Student: The target is the divalent-cation tolerance protein CutA, from Pseudomonadota.

Target sequence: MSSYSIIYTTLDEKDEAKKLAKHLVENKFAACVNMHKKVTSFYMWEGELKEEKEIVLLVKTRTDMVEKVMFEIKHHHPYDIPALYSFSIDKGDTQYLSWVDQQLI

Starting minibinder: GIELRVREEEDYYRVAVYVYDRDGEFFGFEYRLRREDFEDPEEVIRRLYEEAERELGREINPDYFDVYFYADNRVVYYYRIRDGRVEEIPLN

All structures and outcomes here are computed rather than measured, with each effect coming from a comparison of predicted interfaces.

What does Y68->L do, in the binder's third strand?

Tutor: Predicted binding is unchanged, so the starting design stays the parent. The tyrosine lies against target F29, K68 and I105 and hydrogen-bonds to K68, while leucine keeps only F29. Binder Y78 also loses its hydrogen bond to K68, but binder Y20 gains one, which may compensate.

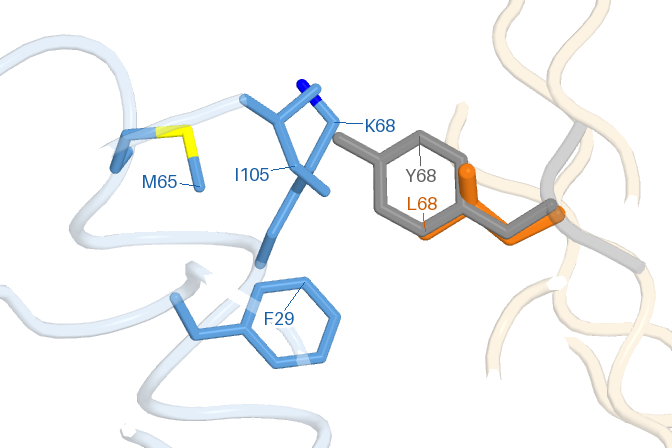
Y68->L near target F29, K68 and I105, with the old side chain gray, the new one orange and target residues blue. These views use one predicted model apiece and draw its polar contacts as dashes; a bond that most other predictions lack is treated as absent in the text.

Student: And that mutation paired with one in the first strand, R14->Y/Y68->L?

Tutor: Predicted affinity falls. Binder R14 forms a salt bridge with target E72, whereas tyrosine finds no stable partner. Since Y68->L alone is neutral, the loss points to position 14, even though binder R7 now pairs with E72.

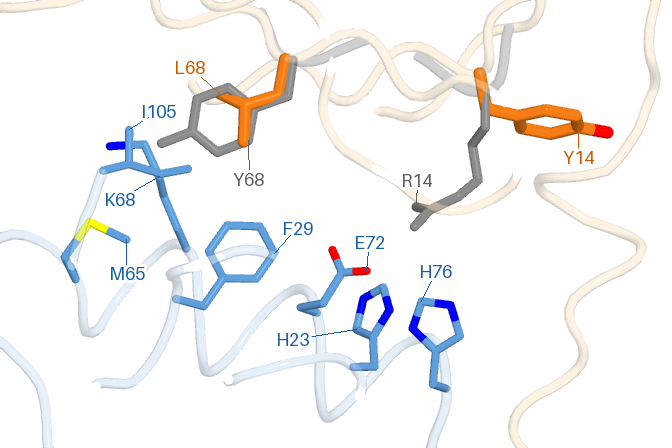
R14->Y/Y68->L with target F29, K68, E72 and H76.

Student: What about E30->N, in the second strand?

Tutor: It scores above the parent and replaces it. Asparagine keeps glutamate's hydrogen bond to target H75 and trades packing against that histidine for packing against target F71, while binder R74 slips off target E26. A shorter, uncharged side chain plausibly sits more comfortably beside the aromatic ring.

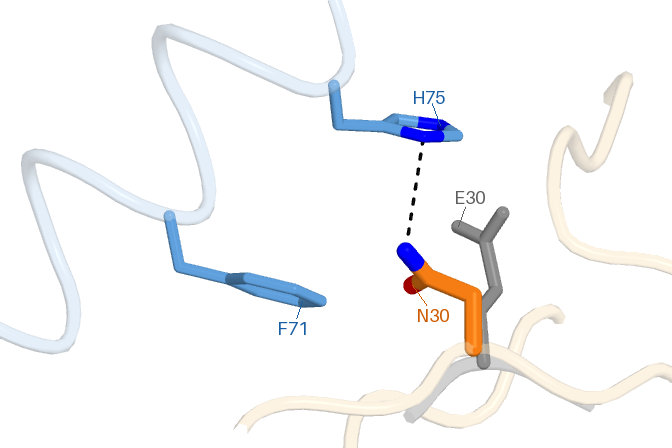
E30->N beside target F71 and H75.

Student: With N30 in place, how does Y70->I fare?

Tutor: Predicted affinity holds level, and the mutation is not kept. In the third strand, Y70 rests against target H23 and F29 and hydrogen-bonds to target E72. Isoleucine only grazes E72, but binder V75 now reaches F29, perhaps making up for the missing ring.

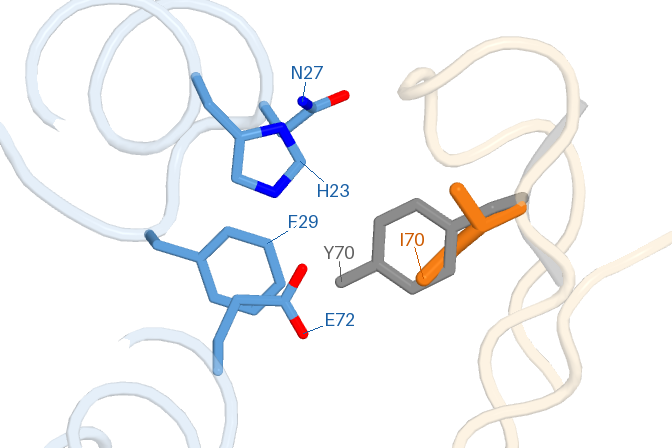
Y70->I among target H23, F29 and E72.

Student: What happens with F26->K, in the second strand?

Tutor: It is computed to be unfavorable. The phenylalanine covers target E67, K68 and F71, while lysine contacts only E67, with which it forms a salt bridge. An exposed charge pair apparently cannot repay the loss of broad nonpolar packing.

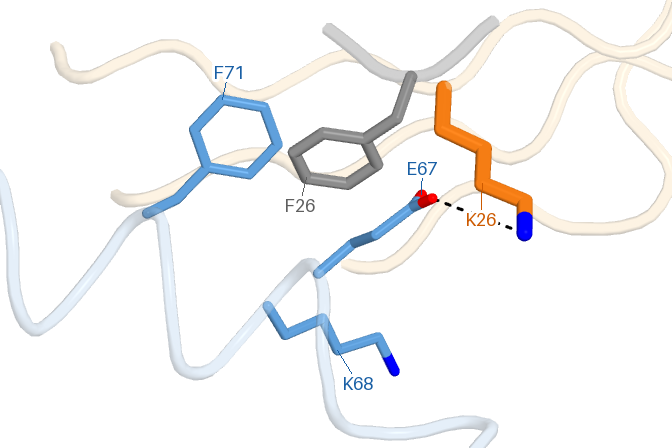
F26->K facing target E67, K68 and F71.

Student: And Y18->L, in the first strand?

Tutor: Predicted binding stays about the same, as does the parent. Leucine lies against target K68 and F71 just as tyrosine does, suggesting that a ring is optional. Binder Y20 and D66 lose their hold on K68, salt bridge included, while binder R74 and V75 pick up target E26 and F29, respectively.

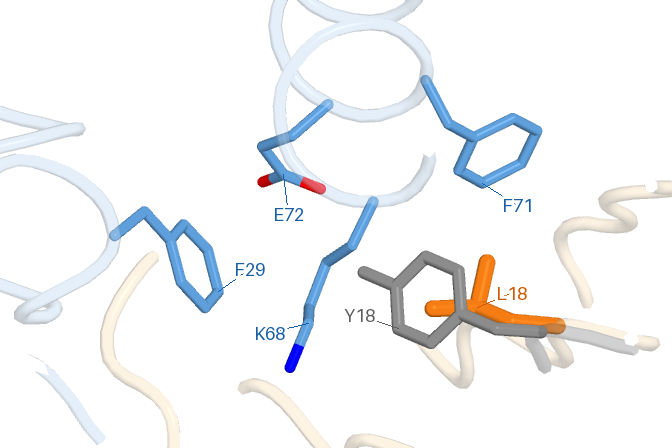
Y18->L next to target K68 and F71.

Student: What does V75->I do, in the fourth strand?

Tutor: Predicted affinity rises, and this variant becomes the parent. Both residues nestle against target N27 and hydrogen-bond to it through the backbone, but isoleucine also reaches target F29. Its extra carbon probably adds hydrophobic contact without disturbing the backbone.

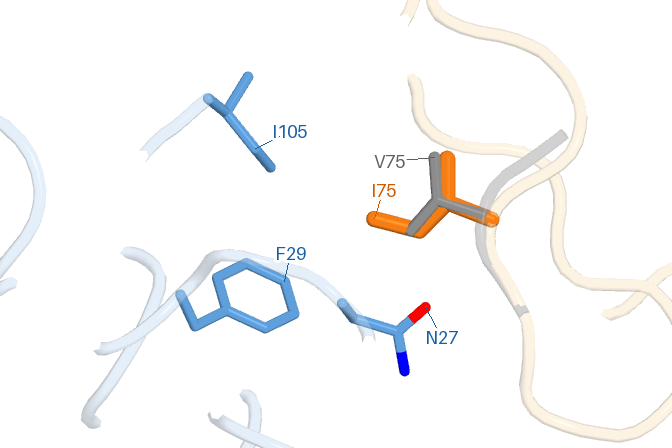
V75->I beside target N27 and F29.

Student: How about Y20->W/F29->E/N30->Q/D66->K?

Tutor: It scores far below the parent, and the complex cannot be modelled reliably. In the parent, binder Y20 and D66 contact target K68, D66 through a salt bridge, while binder N30 meets target F71 and the binder's own F29 just skims it. Putting lysine opposite K68 could cause repulsion, but no single mutation can be blamed.

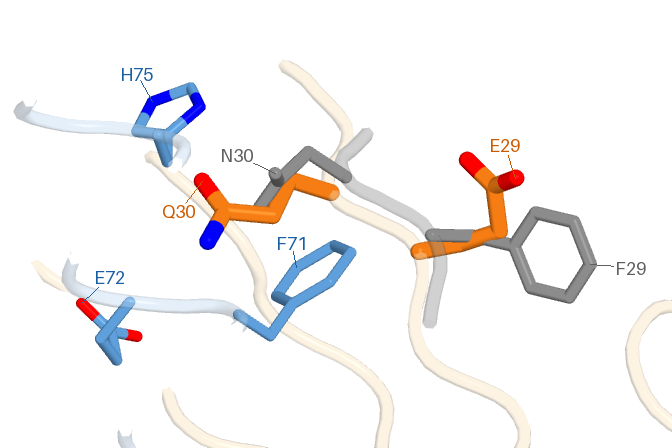
The N30->Q and F29->E mutations near target F71, E72 and H75.

Student: What about Y70->Q?

Tutor: Predicted binding is reduced. Glutamine keeps the hydrogen bond to target E72, and binder Y18 adds another, but the ring's packing against target H23, F29 and E72 disappears. Isoleucine was tolerated here in an earlier parent, so the cost may come from losing nonpolar bulk with nothing to offset it.

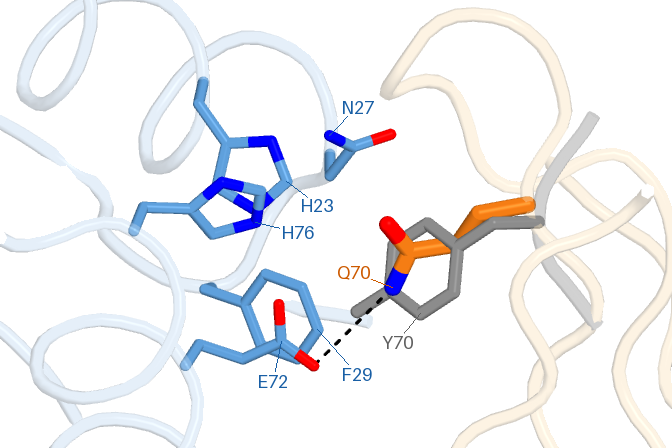
Y70->Q among target H23, F29 and E72.

Student: And R74->K, in the fourth strand?

Tutor: The variant scores level with the parent and is not carried forward. Arginine leans on target E26, while lysine only brushes target E26 and N27. That contact seems to contribute little.

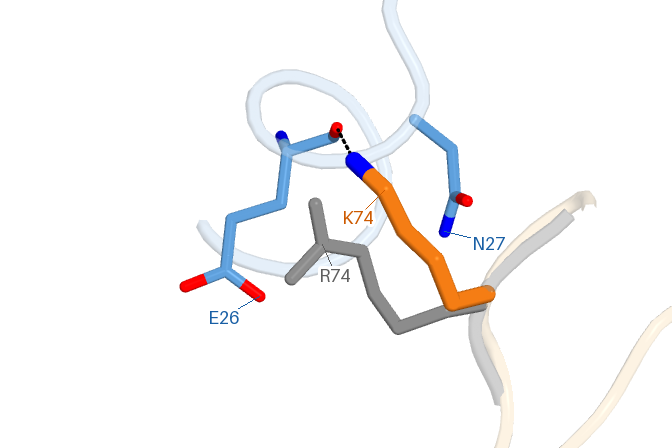
R74->K near target E26 and N27.

Student: What does Y18->E give?

Tutor: Predicted affinity falls. Glutamate still contacts target K68 and F71 and adds a salt bridge to K68. Binder Y20, F26 and D66 stop packing against that lysine, though Y20 gains a hydrogen bond to it. With leucine tolerated here, the likely problem is a charge placed in a largely nonpolar patch.

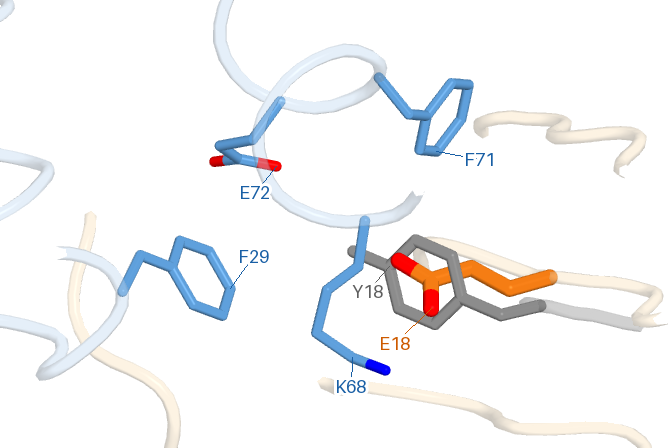
Y18->E next to target K68 and F71.

Student: What about R14->K?

Tutor: It is computed to be strongly unfavorable. Arginine pairs with target E72 and lies along target H75, whereas lysine makes only glancing contact with target H76. Binder Y70 loses its hydrogen bond to E72 as well, and new bonds from binder Y18 to E72 and from binder N92 to the target's L104 backbone do not make up for it. Charge alone seems insufficient without arginine's reach and flat guanidinium group.

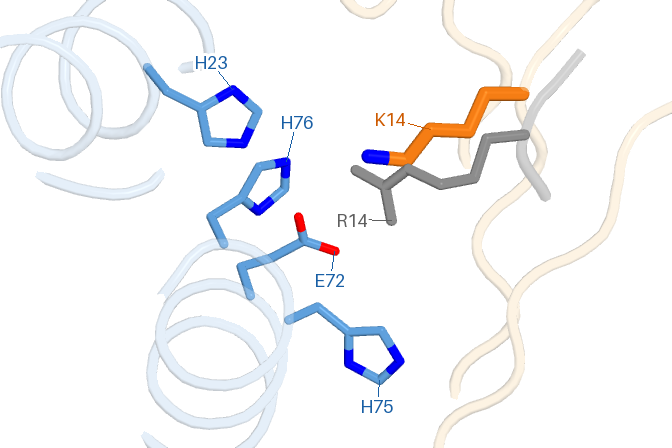
R14->K with target E72, H75 and H76.

Student: And R14->T?

Tutor: Predicted affinity drops sharply. Threonine makes no lasting contact with the target, presumably being too short to reach E72 or H75. Binder Y18 again hydrogen-bonds to E72, which appears a poor substitute for the salt bridge.

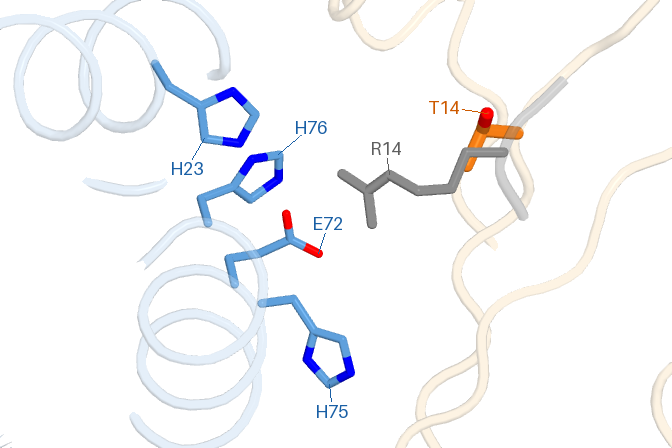
R14->T with target E72, H75 and H76.

Student: How does R14->G/F26->W/Y70->F/N92->D fare?

Tutor: It scores far below the parent. Glycine gives up target E72 and H75, although binder R5 moves in on both. Tryptophan keeps target E67 and F71 but not K68, and phenylalanine keeps target H23 and F29 but not E72. Position 92, in the binder's tail, stays only marginally in contact with target K28. Losing R14 is a likely contributor, given the other variants there, but this combination does not isolate it.

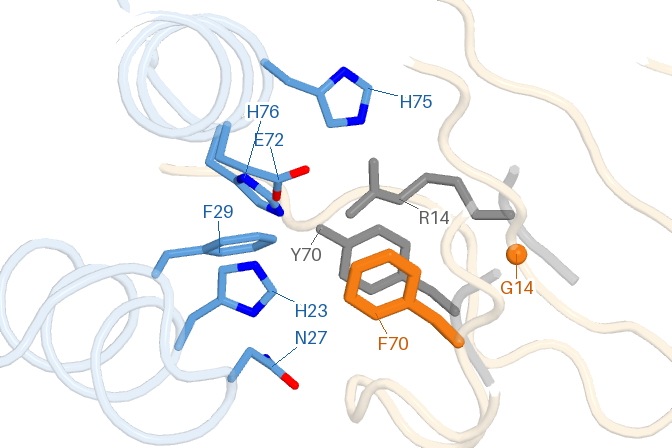
The Y70->F and R14->G mutations near target H23, F29, E72 and H75.

Student: What about Y78->F, in the fourth strand?

Tutor: Predicted binding is unchanged, so the parent keeps its tyrosine. Either ring rests against target I105, and the hydroxyl looks dispensable.

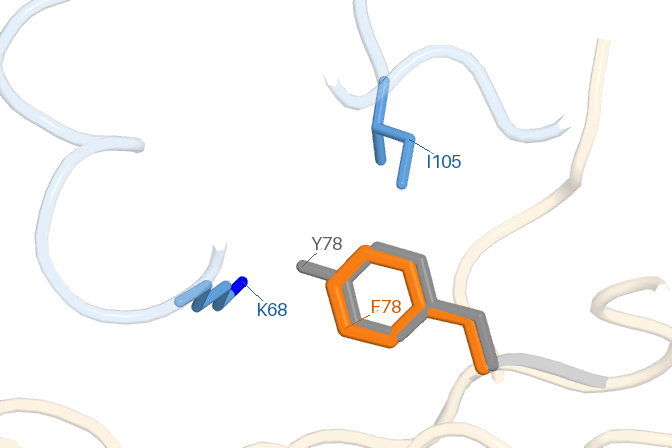
Y78->F near target K68 and I105.

Student: And Y20->R/F26->E/G28->A/Y70->D?

Tutor: Predicted binding is greatly reduced, with no trustworthy placement of the binder. The variant removes rings that meet target K68 from position 20, target E67, K68 and F71 from position 26, and target H23, F29 and E72 from position 70. It also enlarges binder G28, at the fringe of F71. The new acids might be repelled by E67 and E72, but the effects cannot be separated.

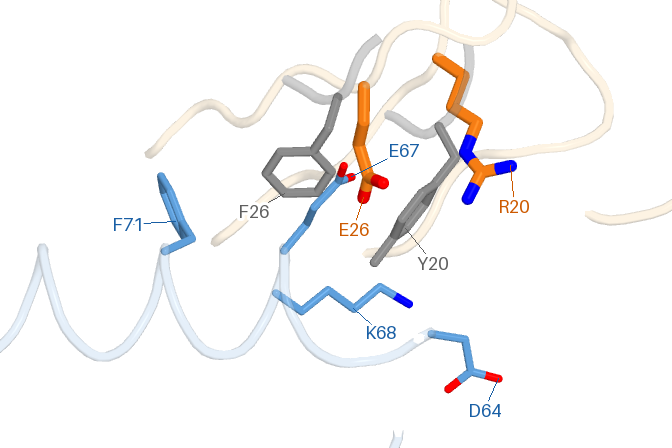
The F26->E and Y20->R mutations near target E67, K68 and F71.

Student: What happens with Y70->T/R74->A?

Tutor: This pair is computed to be very unfavorable, and the model cannot settle on a binding mode. In the parent, Y70 engages target H23, F29 and E72, and R74 touches target E26. Each position tolerates a different substitution alone, so shrinking both may remove too much support, though either mutation could be responsible.

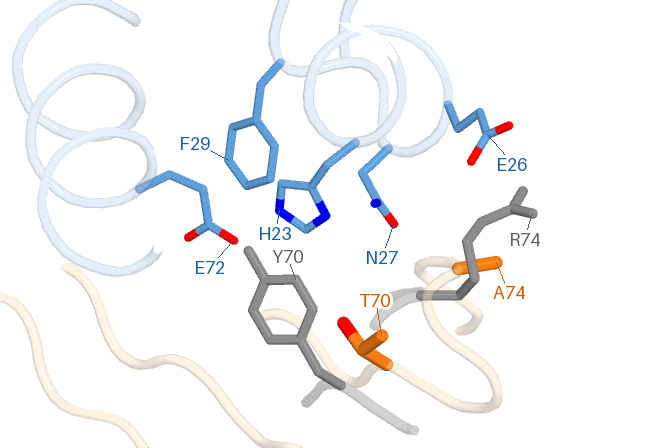
Y70->T/R74->A near target H23, E26, F29 and E72.

Student: What about Y20->R/Y70->Q/N73->G/Y78->I?

Tutor: Predicted binding is improved, making this the new parent. In the first strand, R20 exchanges packing against target K68 for a salt bridge with target E67. In the loop, G73 keeps the backbone hydrogen bond to target N27 and adds one to target H23. Q70 retains just the hydrogen bond to target E72, and I78 still meets target I105. Because Y70->Q alone is unfavorable, the other mutations seem to outweigh it or change its setting, but none can take individual credit.

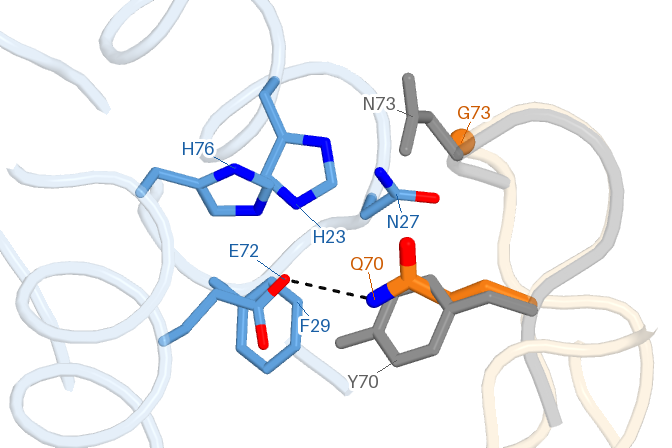
The Y70->Q and N73->G mutations near target H23, N27 and E72.

Student: And E10->K/G73->A on that parent?

Tutor: Predicted affinity rises, and both mutations are kept. Binder position 10 has no persistent target contact before or after, and A73 makes the same backbone hydrogen bonds to target H23 and N27 as glycine. The contacts therefore do not explain the gain. Alanine might stiffen the loop, or lysine might improve the overall charge balance.

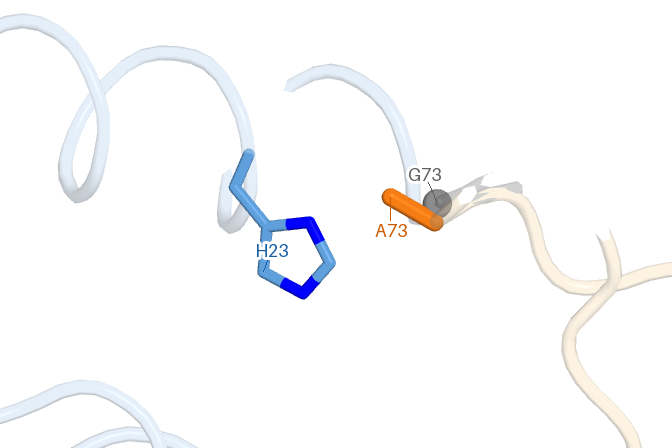
The G73->A mutation beside target H23.

Student: Which design comes out best overall?

Tutor: That last variant, which scores far above the start and has a confidently predicted interface. It carries E10->K/Y20->R/E30->N/Y70->Q/G73->A/V75->I/Y78->I, with position 73 having begun as asparagine.

Final sequence: GIELRVREEKDYYRVAVYVRDRDGEFFGFNYRLRREDFEDPEEVIRRLYEEAERELGREINPDYFDVYFQADARIVYIYRIRDGRVEEIPLN

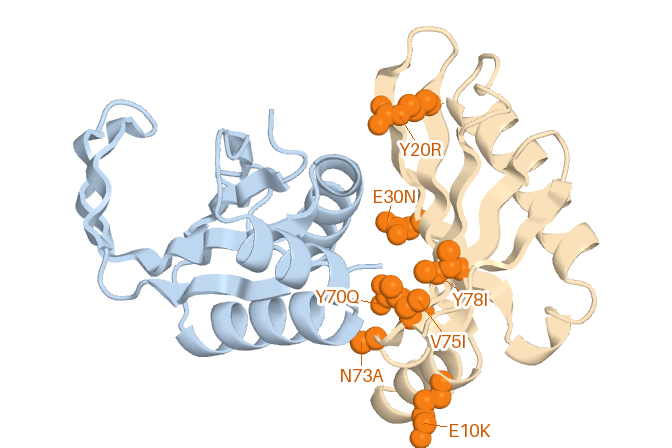
The final complex, with the target pale blue, the binder pale orange and side chains that differ from the start as orange spheres.

Student: So what does this target want from a binder?

Tutor: The predictions most clearly favor arginine at binder position 14, pairing with target E72 and lying along H75. Every variant that replaces it scores lower, even with lysine.

Around the helical target residues E67, K68 and F71, they favor nonpolar packing, from phenylalanine at binder position 26 and tyrosine or leucine at 18, with a small neutral asparagine at 30. The best design also pairs binder R20 with E67 and binder D66 with K68, though neither is shown to help alone.

Toward the target's loop residues, they favor isoleucine at binder position 75 against F29 and accept a hydrophobic side chain at 78 against I105. Binder Y68 spans both, with leucine tolerated. The best design has alanine at 73, whose backbone bonds to target H23 and N27. Position 70 depends on context, with glutamine appearing in a favorable variant only alongside other mutations.

The predictions argue against trading the packing at 18 or 26 for a salt bridge, shrinking 70 and 74 together, or replacing several interface rings with charged residues at once.